Target, a DUF1652 domain-containing protein from Pseudomonas: MLSTLELRHLIESAFLPLSCECRIDPGGSLHAQIFEPVTGRVELLVTGIPASSLSGNLAITKLIGDIRHDLKATHERRGLQRIR

Starting nanobody, numbered sequentially along its chain: DVQLVESGGGLVQPGGSLRLSCAASGFTSSINFMGWFRQAPGKEREFIGAIDIRSGSTFYAVSVKGRFTISRDNSKNTLYLQMNSLRPEDTAVYYCAADRGPFRIVIDEFDYWGQGTLVTVSS

Predicted starting complex, target first:
Amino acid sequence: MLSTLELRHLIESAFLPLSCECRIDPGGSLHAQIFEPVTGRVELLVTGIPASSLSGNLAITKLIGDIRHDLKATHERRGLQRIR
Amino acid sequence: DVQLVESGGGLVQPGGSLRLSCAASGFTSSINFMGWFRQAPGKEREFIGAIDIRSGSTFYAVSVKGRFTISRDNSKNTLYLQMNSLRPEDTAVYYCAADRGPFRIVIDEFDYWGQGTLVTVSS
Repeated sequence: MLSTLELRHLIESAFLPLSCECRIDPGGSLHAQIFEPVTGRVELLVTGIPASSLSGNLAITKLIGDIRHDLKATHERRGLQRIR
Repeated sequence: DVQLVESGGGLVQPGGSLRLSCAASGFTSSINFMGWFRQAPGKEREFIGAIDIRSGSTFYAVSVKGRFTISRDNSKNTLYLQMNSLRPEDTAVYYCAADRGPFRIVIDEFDYWGQGTLVTVSS
């Protein structure tokens, strides 16, 4: 029931301090790029998710949680790569 | 299974242009996403940009937006990177990558990677 604008705002604000650039294409699919704003390093891409599948708070919360989980795993792997 | 071969790297002066190619072969029908990465000596591999094969939607890192353009020749399974206004900090080995994942792609976890092509931007 969120508008396109409300949905984009909710998702774009969910990953601070990382930035998120979110768009919904004319076909109704959500695309997002999550990146570190100081360096510009892109961490994760989200593509092709039907905005219609994100009609409730539970669905949106699950998506955000899944993305946060993936971001945490990526950070841990980079930490391992830097082991002395 | 899937092989990616980059070409078009070389030496170019600052401000110049270069076009990289990535030929995909093998079992390519399951690929949904292709992209470009680069790695400069002593630095971590950096995402440059990608294209969703299904929709044609493109993504670009802030560091290259407006200077680099990704395109694809569907008939030849070839991905291109047009690099304009090149700078010395663009010097790196450039890698093509491809992924089968449908919706969420962790940048460092693309399924397939090429061997890389060297681009040197120097006067």

All structures and outcomes here come from computed predictions, not from measurements.

## Mutant 1

Is binding predicted to survive S57V intact?

Result: Yes, and it improves in the model. In the binder's CDR2, serine only grazes target R23 and H31, whereas valine rests against H31. Its branched, nonpolar side chain probably covers the ring better. This mutant becomes the running best.

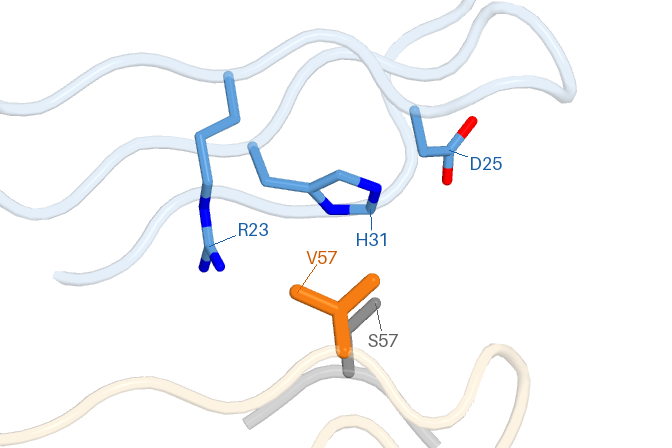
S57V beside target R23, D25 and H31, with the old side chain gray, the new one orange and target residues blue. These views use one predicted model apiece and draw its polar contacts as dashes; some don't hold up in repeat predictions, and the text doesn't count them.

## Mutant 2

Is V57S/D108G predicted to be affinity-enhancing, affinity-reducing or affinity-neutral?

Result: Strongly affinity-reducing, by prediction. Returning to serine gives up the packing against target H31, while glycine in CDR3 removes salt bridges to target R41 and R78. The drop is larger than the earlier gain from valine, suggesting that the lost charge pairs matter too. Neither edit is kept.

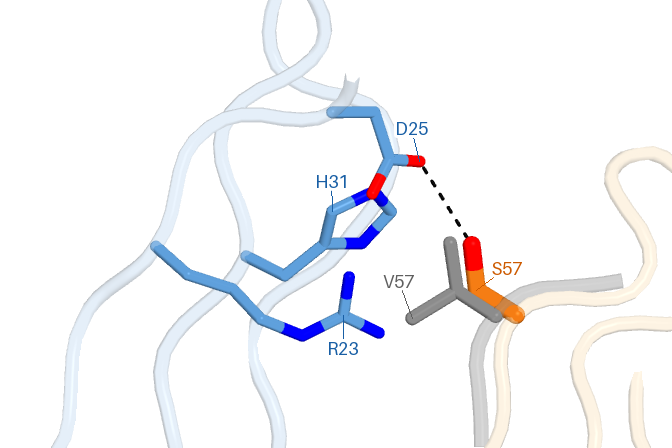
V57S with target R23, D25 and H31.

## Mutant 3

Which better describes T58D in the model: a stronger binder than the running best, or a weaker one?

Result: Neither; it is predicted to bind equivalently. This CDR2 residue hydrogen-bonds to target R23 through its backbone, which aspartate can do as well as threonine. Binder V106 also picks up contact with target L44, without evident benefit. T58 stays.

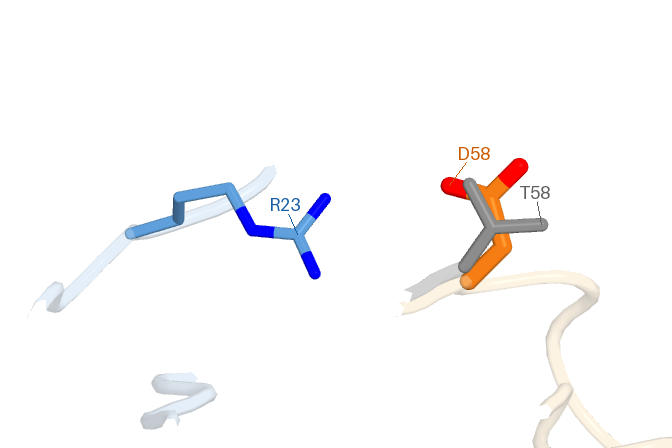
T58D next to target R23.

## Mutant 4

A50M: good idea or bad idea for predicted binding?

Result: Bad idea; predicted binding drops. Methionine in CDR2 presses against target L45, which alanine hardly reaches, and binder V106 and I107 gain contact with target L44. However, binder D52 and F103 both lose their hydrogen bonds to target T47. The extra bulk may shift the neighbouring loops, so that added packing costs existing bonds. A50 stays.

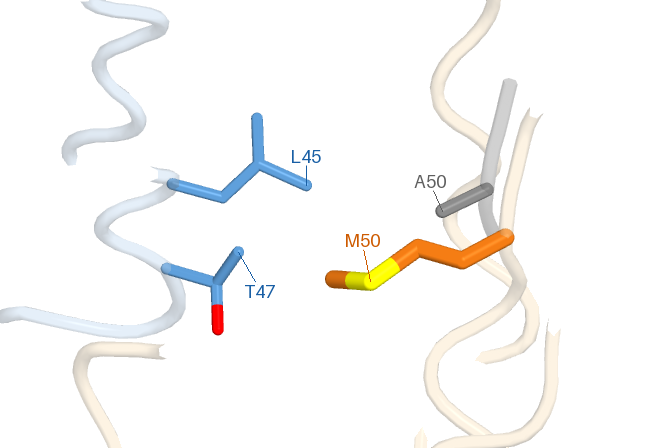
A50M with target L45 and T47.

## Mutant 5

In predicted binding, is V57S/I107F an improvement or a regression over the running best?

Result: A predicted regression. S57 trades packing against target H31 for a hydrogen bond to target D25. In CDR3, F107 retains isoleucine's contacts with target V42, E43 and L45 and adds L44, but loses the backbone hydrogen bond to E43. Despite some gains elsewhere, binder D52 also lets go of target T47. Either edit could be responsible, and both are dropped.

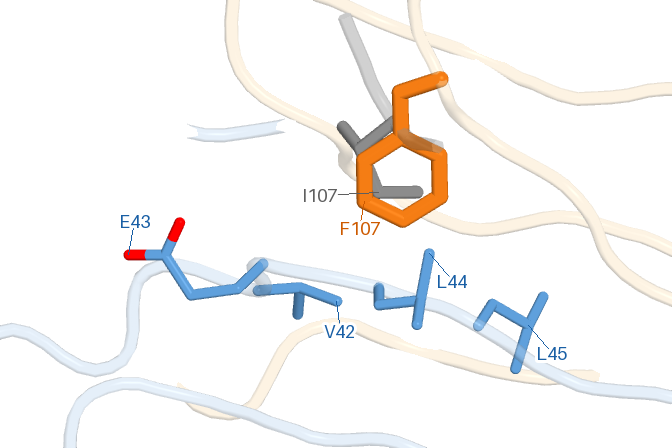
I107F beside target V42, E43, L44 and L45.

## Mutant 6

Is binding expected to get worse or better with S55L/F103H?

Result: Better, most likely. In CDR3, histidine preserves phenylalanine's backbone pairing with target T47 and its packing against G48 and I49, while its polar ring adds a hydrogen bond to the T47 backbone. In CDR2, L55 only skims the target, as serine does. The new bond is a plausible cause, but the edits are not tested separately. Both enter the running best.

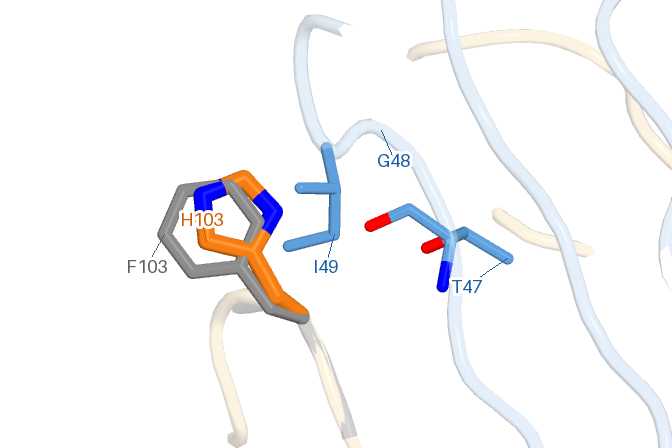
F103H with target T47, G48 and I49.

## Mutant 7

Does modelled binding survive H103I/I105H intact?

Result: Yes, about intact in the model. I103 gives up the side-chain hydrogen bond to target T47 and contact with G48, and H105 stops packing against target L45. Both CDR3 positions keep their backbone pairing with the target strand. That pairing, with new contacts from binder F33, F47 and F59, may cushion the losses. The running best is unchanged.

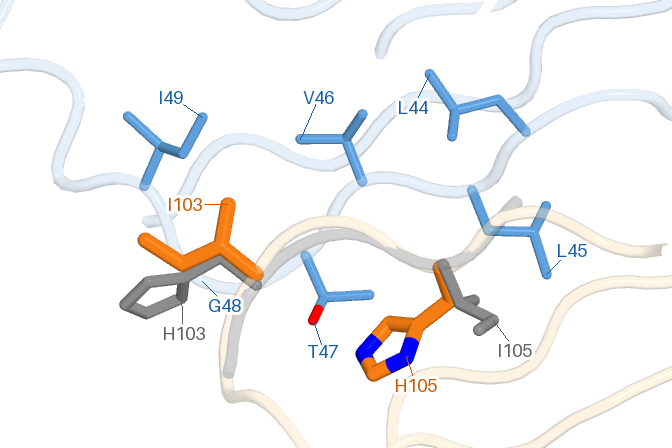
H103I/I105H along target residues L44 to I49.

## Mutant 8

How does the prediction categorise I107F alone: affinity-enhancing, affinity-reducing or affinity-neutral?

Result: Affinity-reducing, by a large predicted margin. The ring still meets target V42 and E43, but loses isoleucine's packing against L45 and its backbone hydrogen bond with E43. Both side chains are hydrophobic, so shape is the likely difficulty. I107 stays.

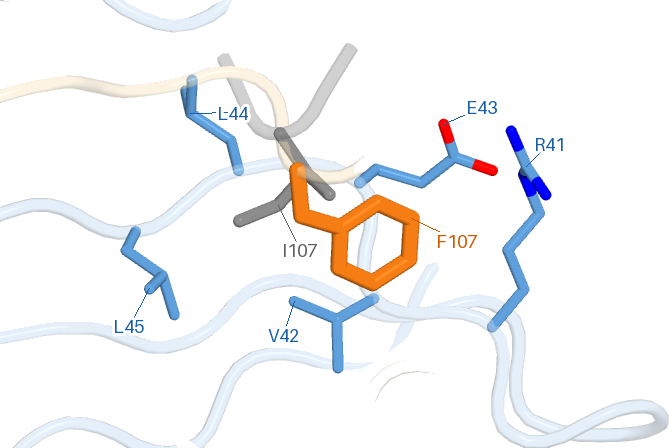
I107F along target residues R41 to L45.

## Mutant 9

Is G101S/P102R modelled as a stronger binder than the running best, or a weaker one?

Result: A stronger binder, as modelled. Neither original CDR3 residue holds a lasting contact with the target; nor does S101, and R102 merely brushes target T47. Packing elsewhere shows both gains and losses, so the contacts do not explain the outcome. Replacing glycine and proline may alter the loop's preferred shape. Both edits are carried forward.

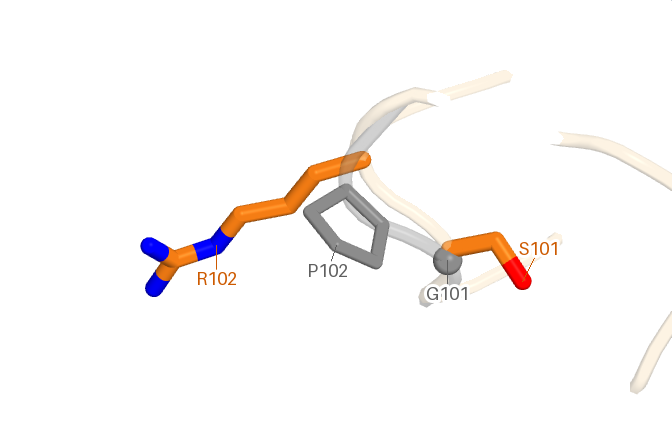
G101S/P102R, with no target residue near enough to be drawn.

## Mutant 10

Going by the prediction, is L55D/E109Y a good or bad idea for binding?

Result: A bad idea; computed binding weakens. Binder position 55 remains at the fringe of the interface. In CDR3, tyrosine lies against target T74 and R77 but cannot replace glutamate's salt bridge to R77. Losing that charge pair may be the cost, although L55D could contribute. Neither edit is kept.

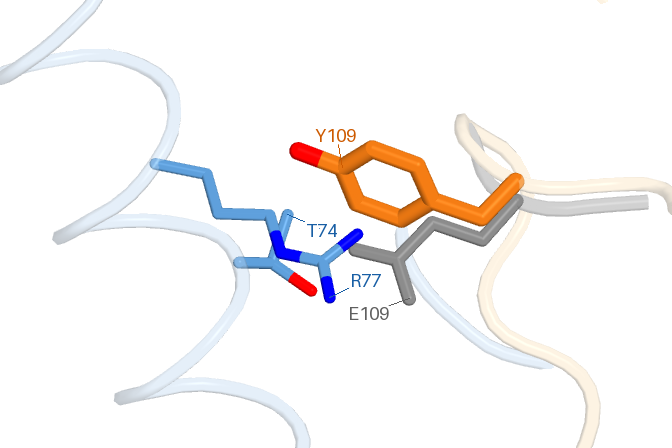
E109Y with target T74 and R77.

## Mutant 11

Is V57L/R104W an improvement or a regression in computed binding?

Result: Neither; it is predicted to perform on par. Leucine maintains valine's contact with target H31. In CDR3, tryptophan gives up arginine's salt bridges to target D66 and D70, but hydrogen-bonds to D70, still meets D66 and I67, and reaches L44, V46 and L63. Broader packing plus a polar bond may offset the missing charge. The running best keeps V57 and R104.

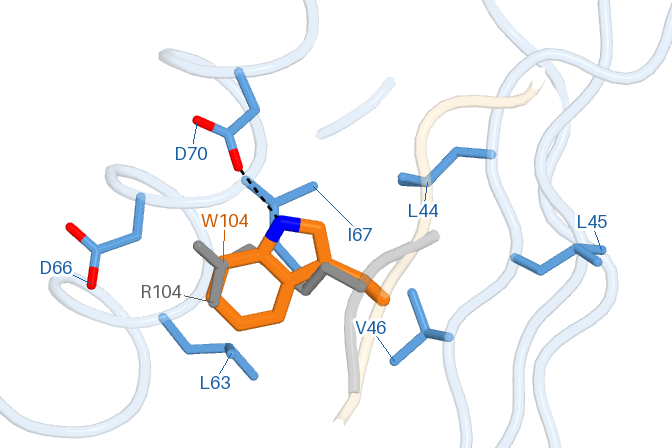
R104W among target L44, L45, V46, L63, D66, I67 and D70.

## Mutant 12

Is binding expected to survive V57T intact?

Result: Yes, predicted binding is essentially intact. Threonine has nearly the same branched shape as valine and likewise sits against target H31, which suggests that a hydroxyl is tolerated when the shape is preserved. V57 stays.

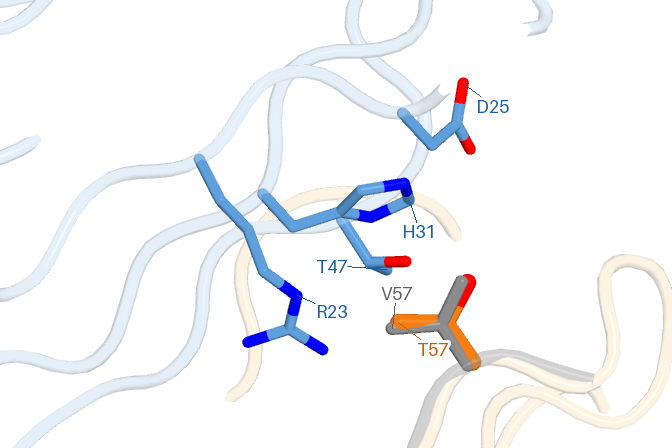
V57T with target R23, D25, H31 and T47.

## Mutant 13

Which predicted category fits V57D/R104F: affinity-enhancing, affinity-reducing or affinity-neutral?

Result: Affinity-reducing, in the model. D57 still contacts target H31 but brings a negative charge close to target D25. F104 nestles against target V46, L63 and I67, yet forfeits the salt bridges to D66 and D70 and cannot offer tryptophan's hydrogen bond. Repulsion and lost polar contacts may both play a part. Both edits are dropped.

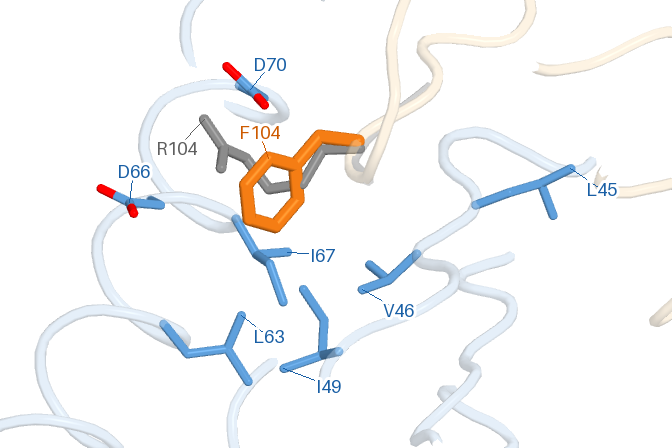
R104F among target L45, V46, I49, L63, D66, I67 and D70.

## Mutant 14

With S101 and R102 now in place, does I107F give a stronger or a weaker predicted binder?

Result: A far weaker one, by prediction. Here the backbone hydrogen bond to target E43 survives, but the ring leaves V42 and L45 and meets R78 instead. Loss of that bond therefore cannot be the whole explanation for phenylalanine's poor showing; a worse side-chain fit seems likelier. I107 stays.

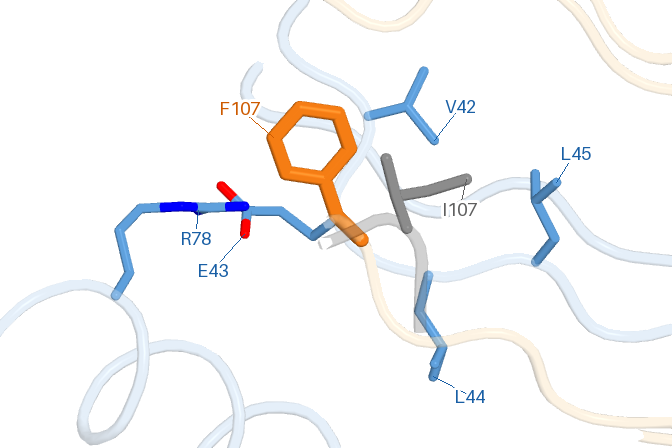
I107F with target V42, E43, L44, L45 and R78.

## Mutant 15

What about R104M/E109V: good idea or bad idea for modelled binding?

Result: Bad idea; modelled binding falls. Methionine touches target V46 and I67 but has no charge to pair with D66 and D70. Valine loses the salt bridge to target R77 and scarcely reaches it. Nonpolar contact apparently fails to repay the lost charge pairs, though each edit's share is unknown. Neither is kept.

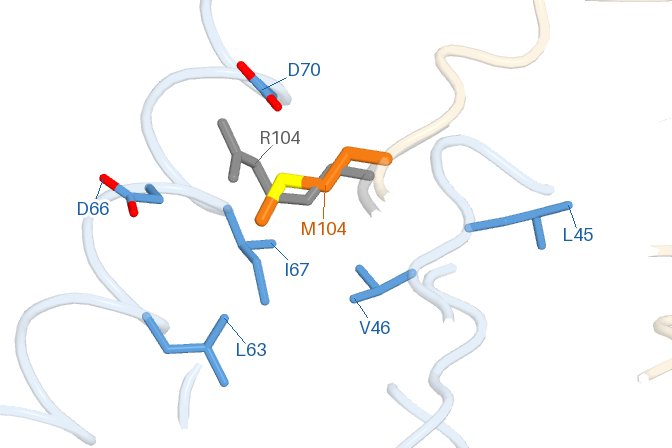
R104M near target L45, V46, L63, D66, I67 and D70.

## Mutant 16

For predicted binding, is I107F/D108G an improvement or a regression over the running best?

Result: A large predicted regression. F107 loses isoleucine's hold on target V42, E43 and L45, resting only against R78, and G108 drops the salt bridges to target R41 and R78. Farther along CDR3, binder H103 loses its contacts with target T47 and I49, suggesting that the disturbance spreads through the loop. The running best stands.

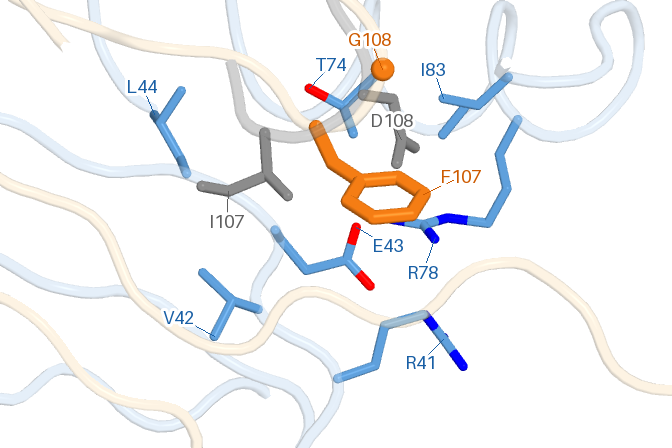
I107F/D108G with target R41, V42, E43, L44, T74, R78 and I83.

## Mutant 17

Does predicted binding to the target get worse or better with F33V?

Result: Most likely better, according to the model. In CDR1, phenylalanine lies against target L45 and T47, whereas valine makes no persistent target contact. Meanwhile, binder I105 gains packing against target L45. The smaller residue may leave CDR3 more room to settle on the strand. The edit is kept.

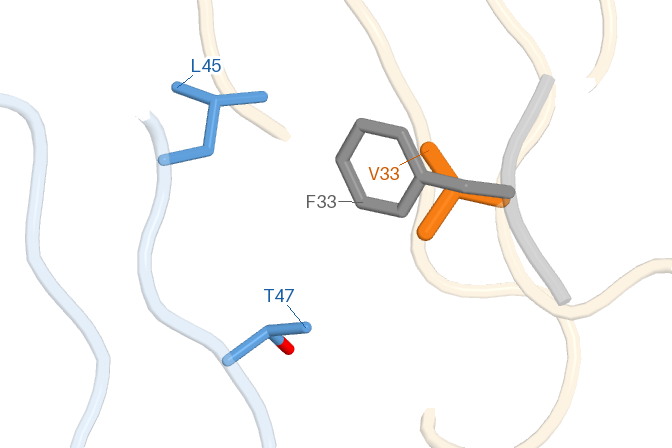
F33V with target L45 and T47.

## The overall best

Mutant 17 is the overall best, carrying F33V/S55L/S57V/G101S/P102R/F103H. It is predicted to bind far better than the starting nanobody, and its interface is modelled with confidence.

Final sequence: DVQLVESGGGLVQPGGSLRLSCAASGFTSSINVMGWFRQAPGKEREFIGAIDIRLGVTFYAVSVKGRFTISRDNSKNTLYLQMNSLRPEDTAVYYCAADRSRHRIVIDEFDYWGQGTLVTVSS

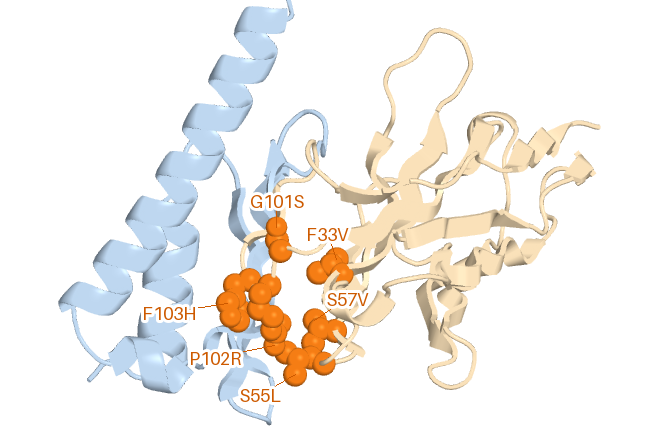
The whole final complex, with the target pale blue, the binder pale orange and side chains that differ from the start as orange spheres.

## What this target wants

The predictions favor a CDR3 that pairs its backbone with the target strand: binder positions 103, 105 and 107 bond to target T47, L45 and E43, respectively. Isoleucine suits 107, where it covers target V42 and L45. Positions 103 and 105 appear more tolerant, with histidine at 103 offering extra hydrogen bonding.

Around this core, the predictions favor complementary charges, though the evidence comes from paired edits. Acidic binder residues at 108 and 109 meet target R41, R78 and R77. Binder R104 pairs with target D70, and tryptophan, which can also donate a hydrogen bond, looks workable there.

Outside CDR3, they favor valine or threonine at 57 against target H31, and the smaller residues tried at 33 and 50. Binder F47 and F59 supply aromatic packing around target L45, while binder E44, D52, Y60 and K65 add polar contacts, all untested by edits.

The predictions argue against phenylalanine at 107 and methionine at 50 and, less certainly, against an acid beside target D25 or stripping the polar groups from the charged CDR3 positions. Added bulk is disfavored when it disturbs the loop's fit along the target strand.